User: The ribonuclease VapC from Pseudomonadota presents helices bearing nonpolar side chains, bordered by loops with hydroxyls, charges and exposed backbone. How can an 87-residue minibinder cover the greasy parts without stranding polar groups away from water?

Target: MKYLLDTCLLSELVKTSPEPAVLGWMAARKESELFVSAMTIAELHRGVARLPASRRRSSLSVWLEQLEAGFEERVLPFTCDTAHVWANMCAQAESEGKPMAAFDSIIAATALAHGLCLVTRNVRDFAQAPVEVLNPWPGQLP

Starting binder: LLEELEAEFDRLAERAQRLARAINPGPTSFPNIIIDLFLHNARRSLAGLAEPKDDPAFQDNSEEGKIRKLRRYIRTLEVLIAARQAE

Reply: We can compare replacements in the binder against the template, meaning the best design so far. Every structure and binding verdict here comes from computation, not experiment.

User: Would you keep Phe58→Trp or drop it?

Reply: Either way; predicted binding barely shifts, so the template stays. Both rings rest against target Ser17 from a binder loop, and the larger one finds no new partner.

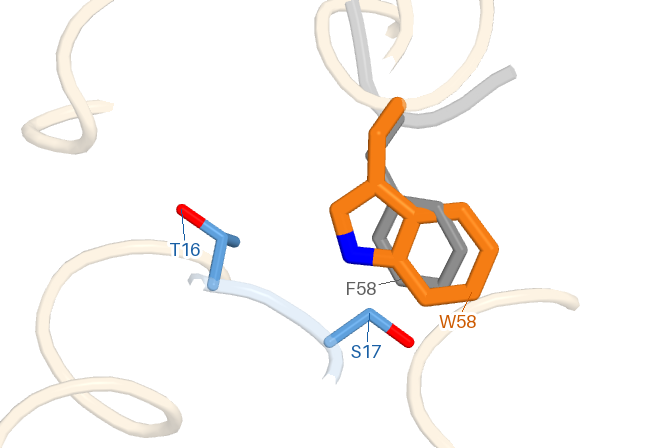
Phe58→Trp beside target Thr16 and Ser17, with the old side chain gray, the new one orange and target residues blue. Dashes in these pictures mark polar contacts in a single prediction; the text counts only contacts that most of the models share.

User: Weaker or stronger with Arg72→Phe?

Reply: Far stronger in the prediction, and this becomes the template. Arginine, in the binder's third helix, hydrogen-bonds to target Ser17. Phenylalanine lies across Ser17, Pro18 and Pro20, while binder Asp55 picks up a bond to that serine. The proline rings probably suit an aromatic face better than a charged group.

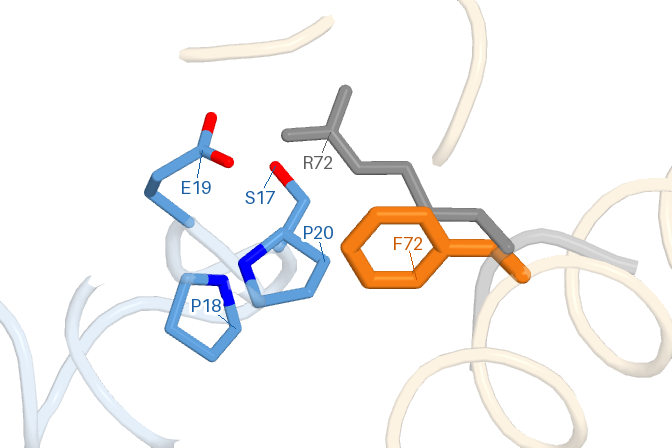
Arg72→Phe beside target Ser17, Pro18, Glu19 and Pro20.

User: How does Leu37→Thr + Glu87→Gln compare with the template in affinity?

Reply: It is predicted to outperform it by a wide margin, and both replacements carry forward. In the second helix, Thr37 gives up leucine's contact with target Leu13, still touches Val14 and Trp63, and adds a hydrogen bond to Trp63. At the binder's end, Gln87 bonds to the backbone of target Ala27 and Ala28, where glutamate has no lasting contact. Either replacement could account for the gain.

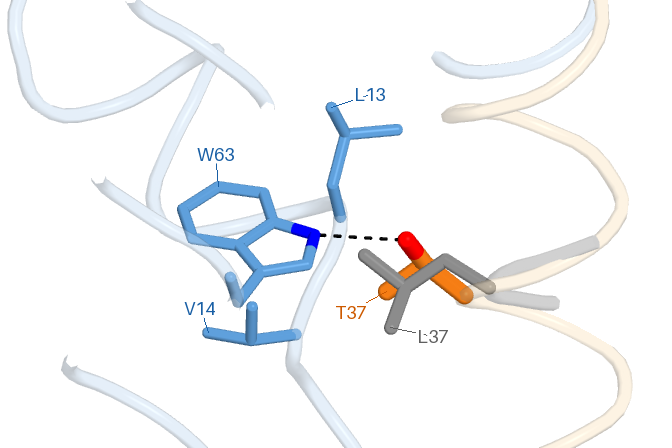
Leu37→Thr with target Leu13, Val14 and Trp63.

User: What's the verdict on Ala83→Leu?

Reply: Unfavourable, with weaker predicted binding, so alanine stays. From the third helix it nestles against target Gly24, Ala27 and Ala28, whereas leucine reaches only Gly24. The helices may approach too closely here for a bulky side chain.

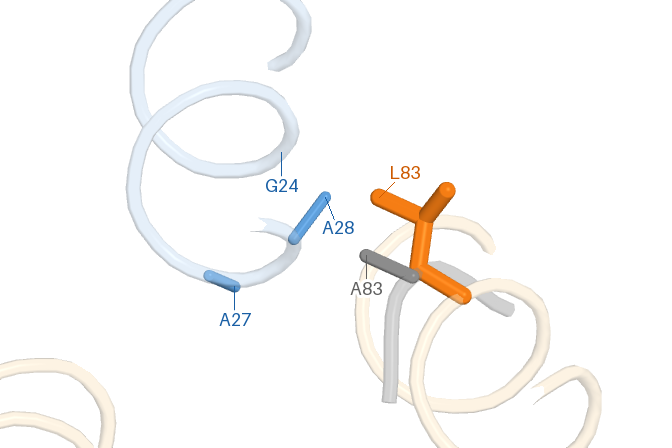
Ala83→Leu facing target Gly24, Ala27 and Ala28.

User: Would you keep or drop Phe30→Val + His40→Leu?

Reply: Drop it; modelled binding suffers. Phe30, in the second helix, sits among target Leu13, Met26, Leu34, Leu67 and Phe71, with a backbone hydrogen bond to Glu31. Valine gains Gly70 but loses Leu13, Met26 and Glu31. Binder His40 only grazes target Ser59, and leucine there has no stable partner. An underfilled hydrophobic pocket is the likelier cause, though neither replacement is tested alone.

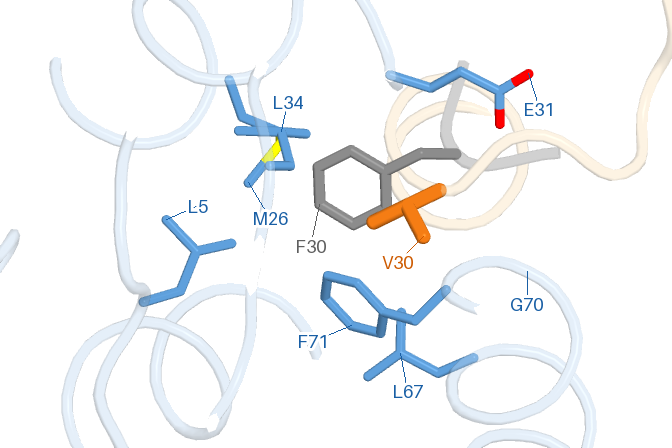
Phe30→Val among target residues including Met26, Leu34, Leu67 and Phe71.

User: Is the binder weaker or stronger with Gly26→Arg + Arg84→Phe?

Reply: Stronger, as computed, making this the template. Arg26 forms a salt bridge to target Glu72 from a previously unengaged loop position. In the third helix, Phe84 stays against target Ala27 but forfeits arginine's hydrogen bond to its backbone. Binder Phe30 also reaches target Leu5. Charge pairing, nonpolar contact or both may help.

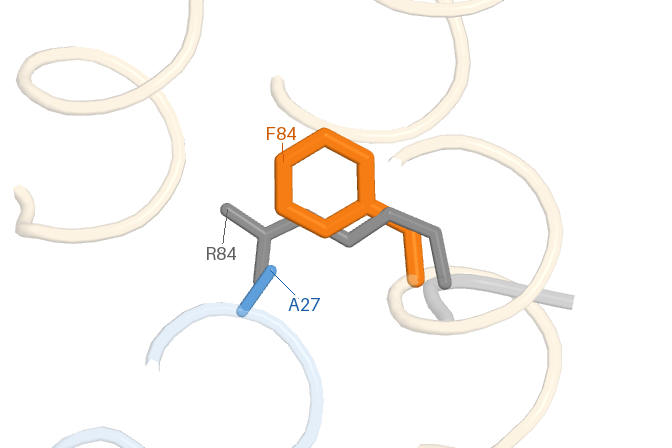
Arg84→Phe next to target Ala27.

User: How does Thr76→Val + Val79→Ile compare with the template?

Reply: It matches it closely in expected affinity and is not adopted. Both third-helix positions touch target Pro20 before and after, so the added hydrophobicity seems to find nothing more to cover.

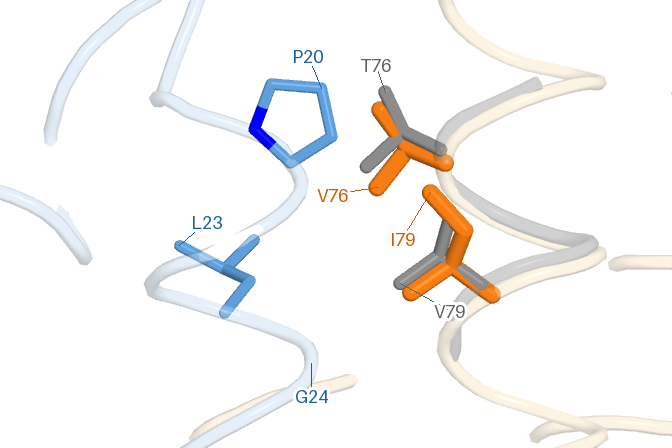
Thr76→Val + Val79→Ile near target Pro20, Leu23 and Gly24.

User: What's the verdict on Ile33→Gln + Ile34→Tyr?

Reply: Unfavourable: predicted binding weakens, and both second-helix isoleucines stay. Gln33 trades nonpolar contact with target Trp63 and Leu67 for contact with Gln66 and hydrogen bonds to the backbone of Gln66 and Leu67. Tyr34 keeps target Leu13, Met26 and Ala27, but binder Phe30 loses target Leu5 and Leu13. Together the replacements may disturb the hydrophobic cluster more than the new bonds repay.

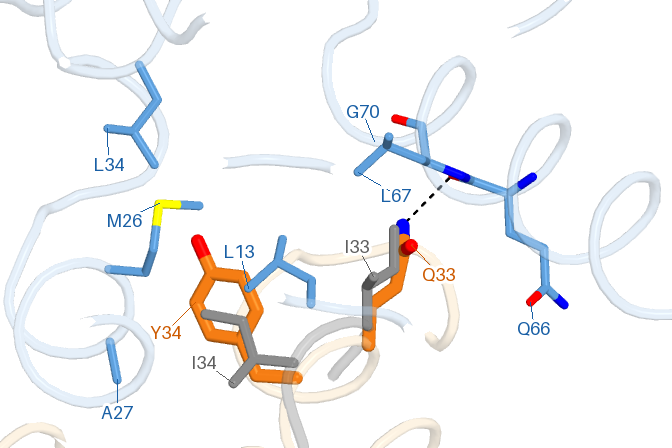
Ile33→Gln + Ile34→Tyr with target residues including Leu13, Met26, Gln66 and Leu67.

User: Keep or drop Ile34→Thr + Phe72→Arg?

Reply: Drop it; binding is expected to suffer. Thr34 holds target Leu13 but lets go of Met26 and Ala27. Arg72 hydrogen-bonds to target Ser17 and the Pro18 backbone, yet leaves Pro20 untouched. Both replacements shed nonpolar contact, which plausibly explains the decline.

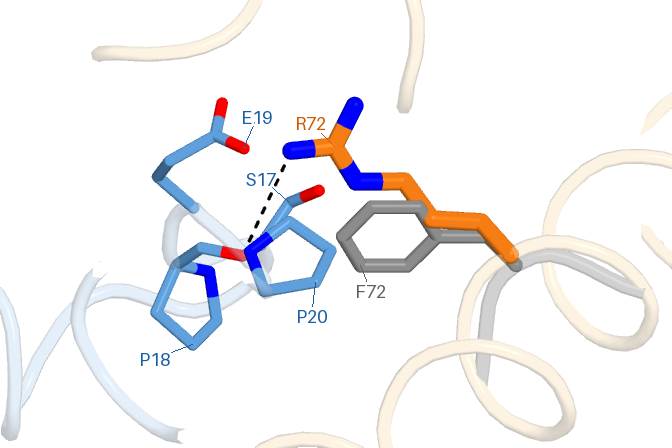
Phe72→Arg alongside target Ser17 through Pro20.

User: Weaker or stronger with Arg26→Ala?

Reply: Neither, by prediction, and Arg26 stays. The salt bridge to target Glu72 disappears at no evident cost, perhaps because water competes well for those charges. This hints that Phe84 matters more in the earlier pair, although alanine does not restore the original glycine.

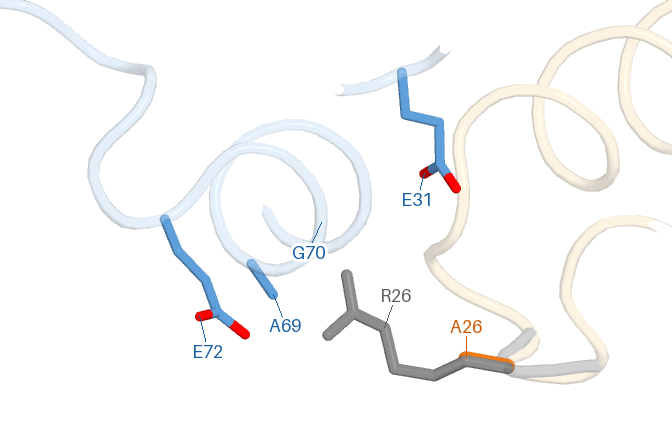
Arg26→Ala near target Glu31, Ala69, Gly70 and Glu72.

User: How does the Asn41→Arg design compare in affinity?

Reply: It is computed to be about level, leaving the template unchanged. In the second helix, arginine preserves asparagine's hydrogen bond to the target Val14 backbone, leans on that residue and adds a bond to Thr16. It also approaches target Arg56, and repulsion may cancel the gains.

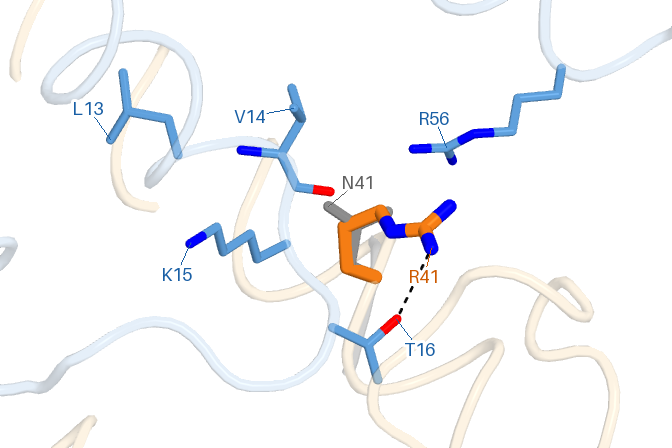
Asn41→Arg with target Leu13 through Thr16 and Arg56.

User: What's the verdict on Glu51→Lys?

Reply: Neutral. Predicted binding is essentially unchanged, so Glu51 remains. This loop glutamate touches target Arg56 and lysine does not, suggesting that the contact contributes little.

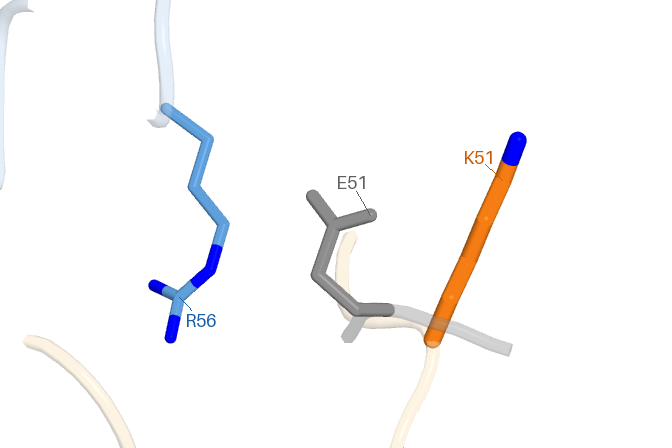
Glu51→Lys near target Arg56.

User: Would you keep Lys53→Gln?

Reply: Either way; modelled binding holds steady, as does the template. Glutamine removes a positive loop charge near target Arg56 and makes no lasting contact itself. Solvent may already screen that repulsion.

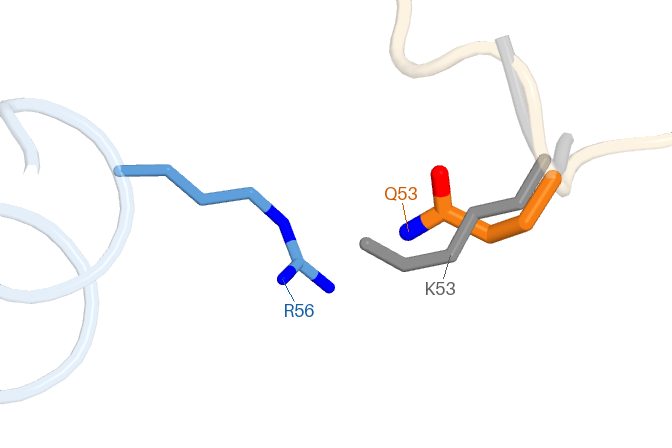
Lys53→Gln near target Arg56.

User: Weaker or stronger with Ala83→Ile + Phe84→Ile?

Reply: Far weaker in the prediction, so neither carries forward. Ile83 retains target Gly24, Ala27 and Ala28, but Ile84 loses the ring's contact with Ala27. Farther off, binder Phe30 loses target Leu13 and Leu67, and binder Asn24 its bond to target Glu31. The branched side chains may shift how the binder sits, though their individual effects cannot be separated.

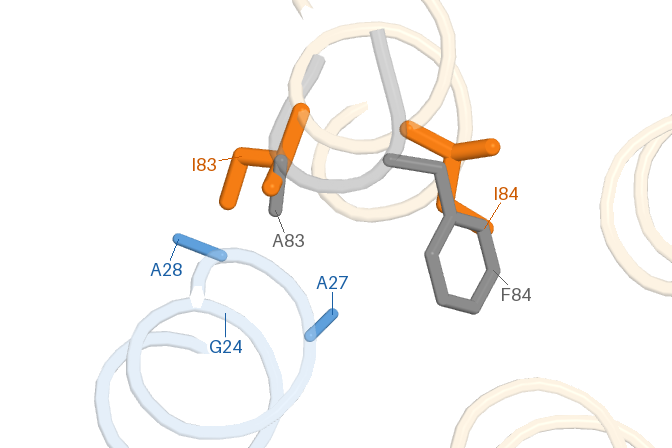
Ala83→Ile + Phe84→Ile facing target Gly24, Ala27 and Ala28.

User: How does Glu78→Arg compare with the template?

Reply: Its predicted affinity is much the same, and Glu78 stays. Neither side chain engages the target from this third-helix position, which probably explains the tolerance for reversed charge.

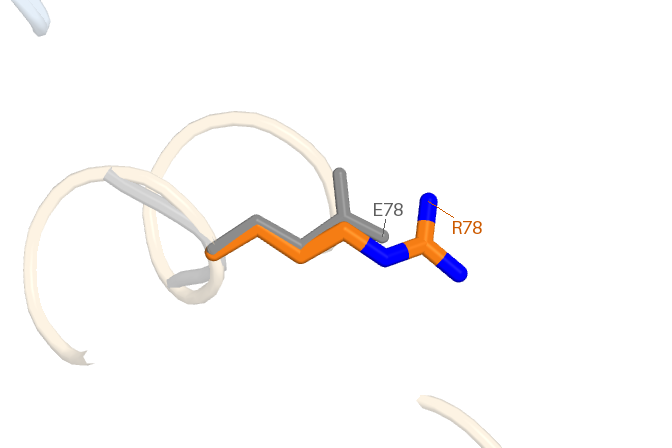
Glu78→Arg, with no target residue near enough to draw.

User: What's the verdict on Pro31→His?

Reply: Neutral for computed binding, so the template stands. In the second helix, proline only brushes target Glu31. Histidine contacts target Ala27 and Glu31 and bonds to the backbone of Ala27 and Arg29. However, binder Asn24 loses its bond to Glu31, possibly offsetting the benefit.

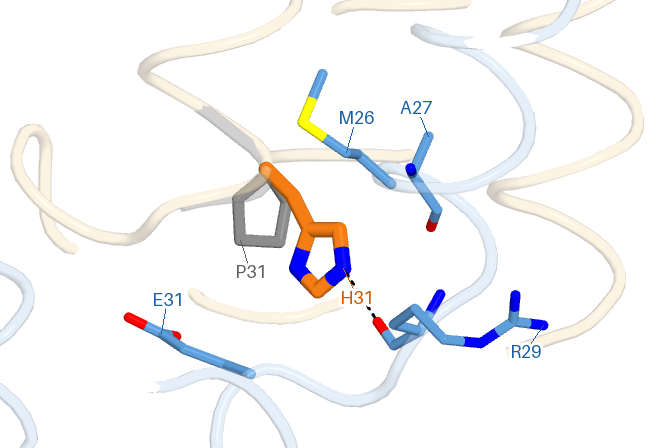
Pro31→His with target Met26, Ala27, Arg29 and Glu31.

User: Keep or drop Ser62→Asp + Phe72→Tyr?

Reply: Either way; expected binding hardly moves, and the template is retained. Binder loop position 62 has no steady partner in either form. Tyr72 still covers target Ser17 and Pro20 and hydrogen-bonds to the backbone of Ser17 and Pro18. Those bonds may merely repay the cost of taking its hydroxyl out of water.

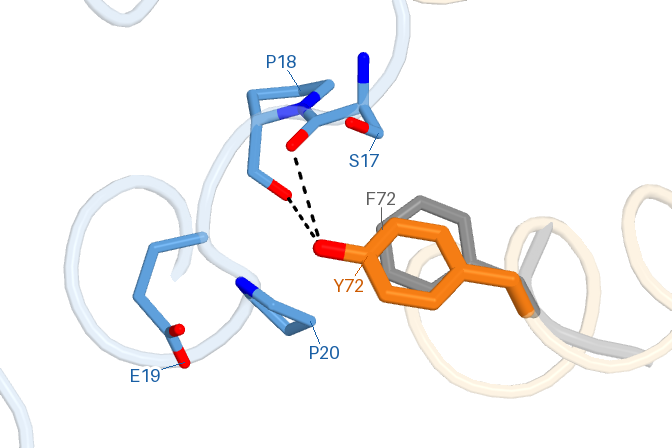
Phe72→Tyr beside target Ser17, Pro18, Glu19 and Pro20.

User: Which design is best overall, and what does this target want?

Reply: The design carrying Gly26→Arg + Leu37→Thr + Arg72→Phe + Arg84→Phe + Glu87→Gln, which is predicted to bind far better than the start.

Final binder: LLEELEAEFDRLAERAQRLARAINPRPTSFPNIIIDTFLHNARRSLAGLAEPKDDPAFQDNSEEGKIRKLRFYIRTLEVLIAAFQAQ

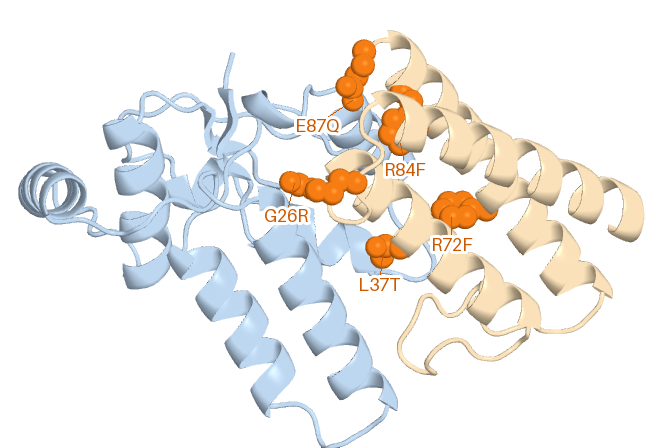
The final complex, with the target pale blue, the binder pale orange and side chains that differ from the start as orange spheres.

The predictions favor a hydrophobic centre, with binder Phe30, Ile33 and Ile34 against target Leu13, Met26, Trp63 and Leu67, and an aromatic ring at binder position 72 over the target stretch from Ser17 to Pro20. They favor a small residue at binder position 83. Binder Thr37 and Gln87, neutral hydrogen-bonding partners for target Trp63 and the backbone around Ala27, are supported as a pair. So are binder Phe84 and Arg26, though the salt bridge appears dispensable.

Charge changes at binder positions 51, 53 and 78 make little predicted difference, and extra hydrogen bonds alone guarantee nothing. The designs to avoid add bulk at position 83, return arginine to 72, or make the central cluster smaller or more polar, bearing in mind that much of this evidence comes from paired replacements.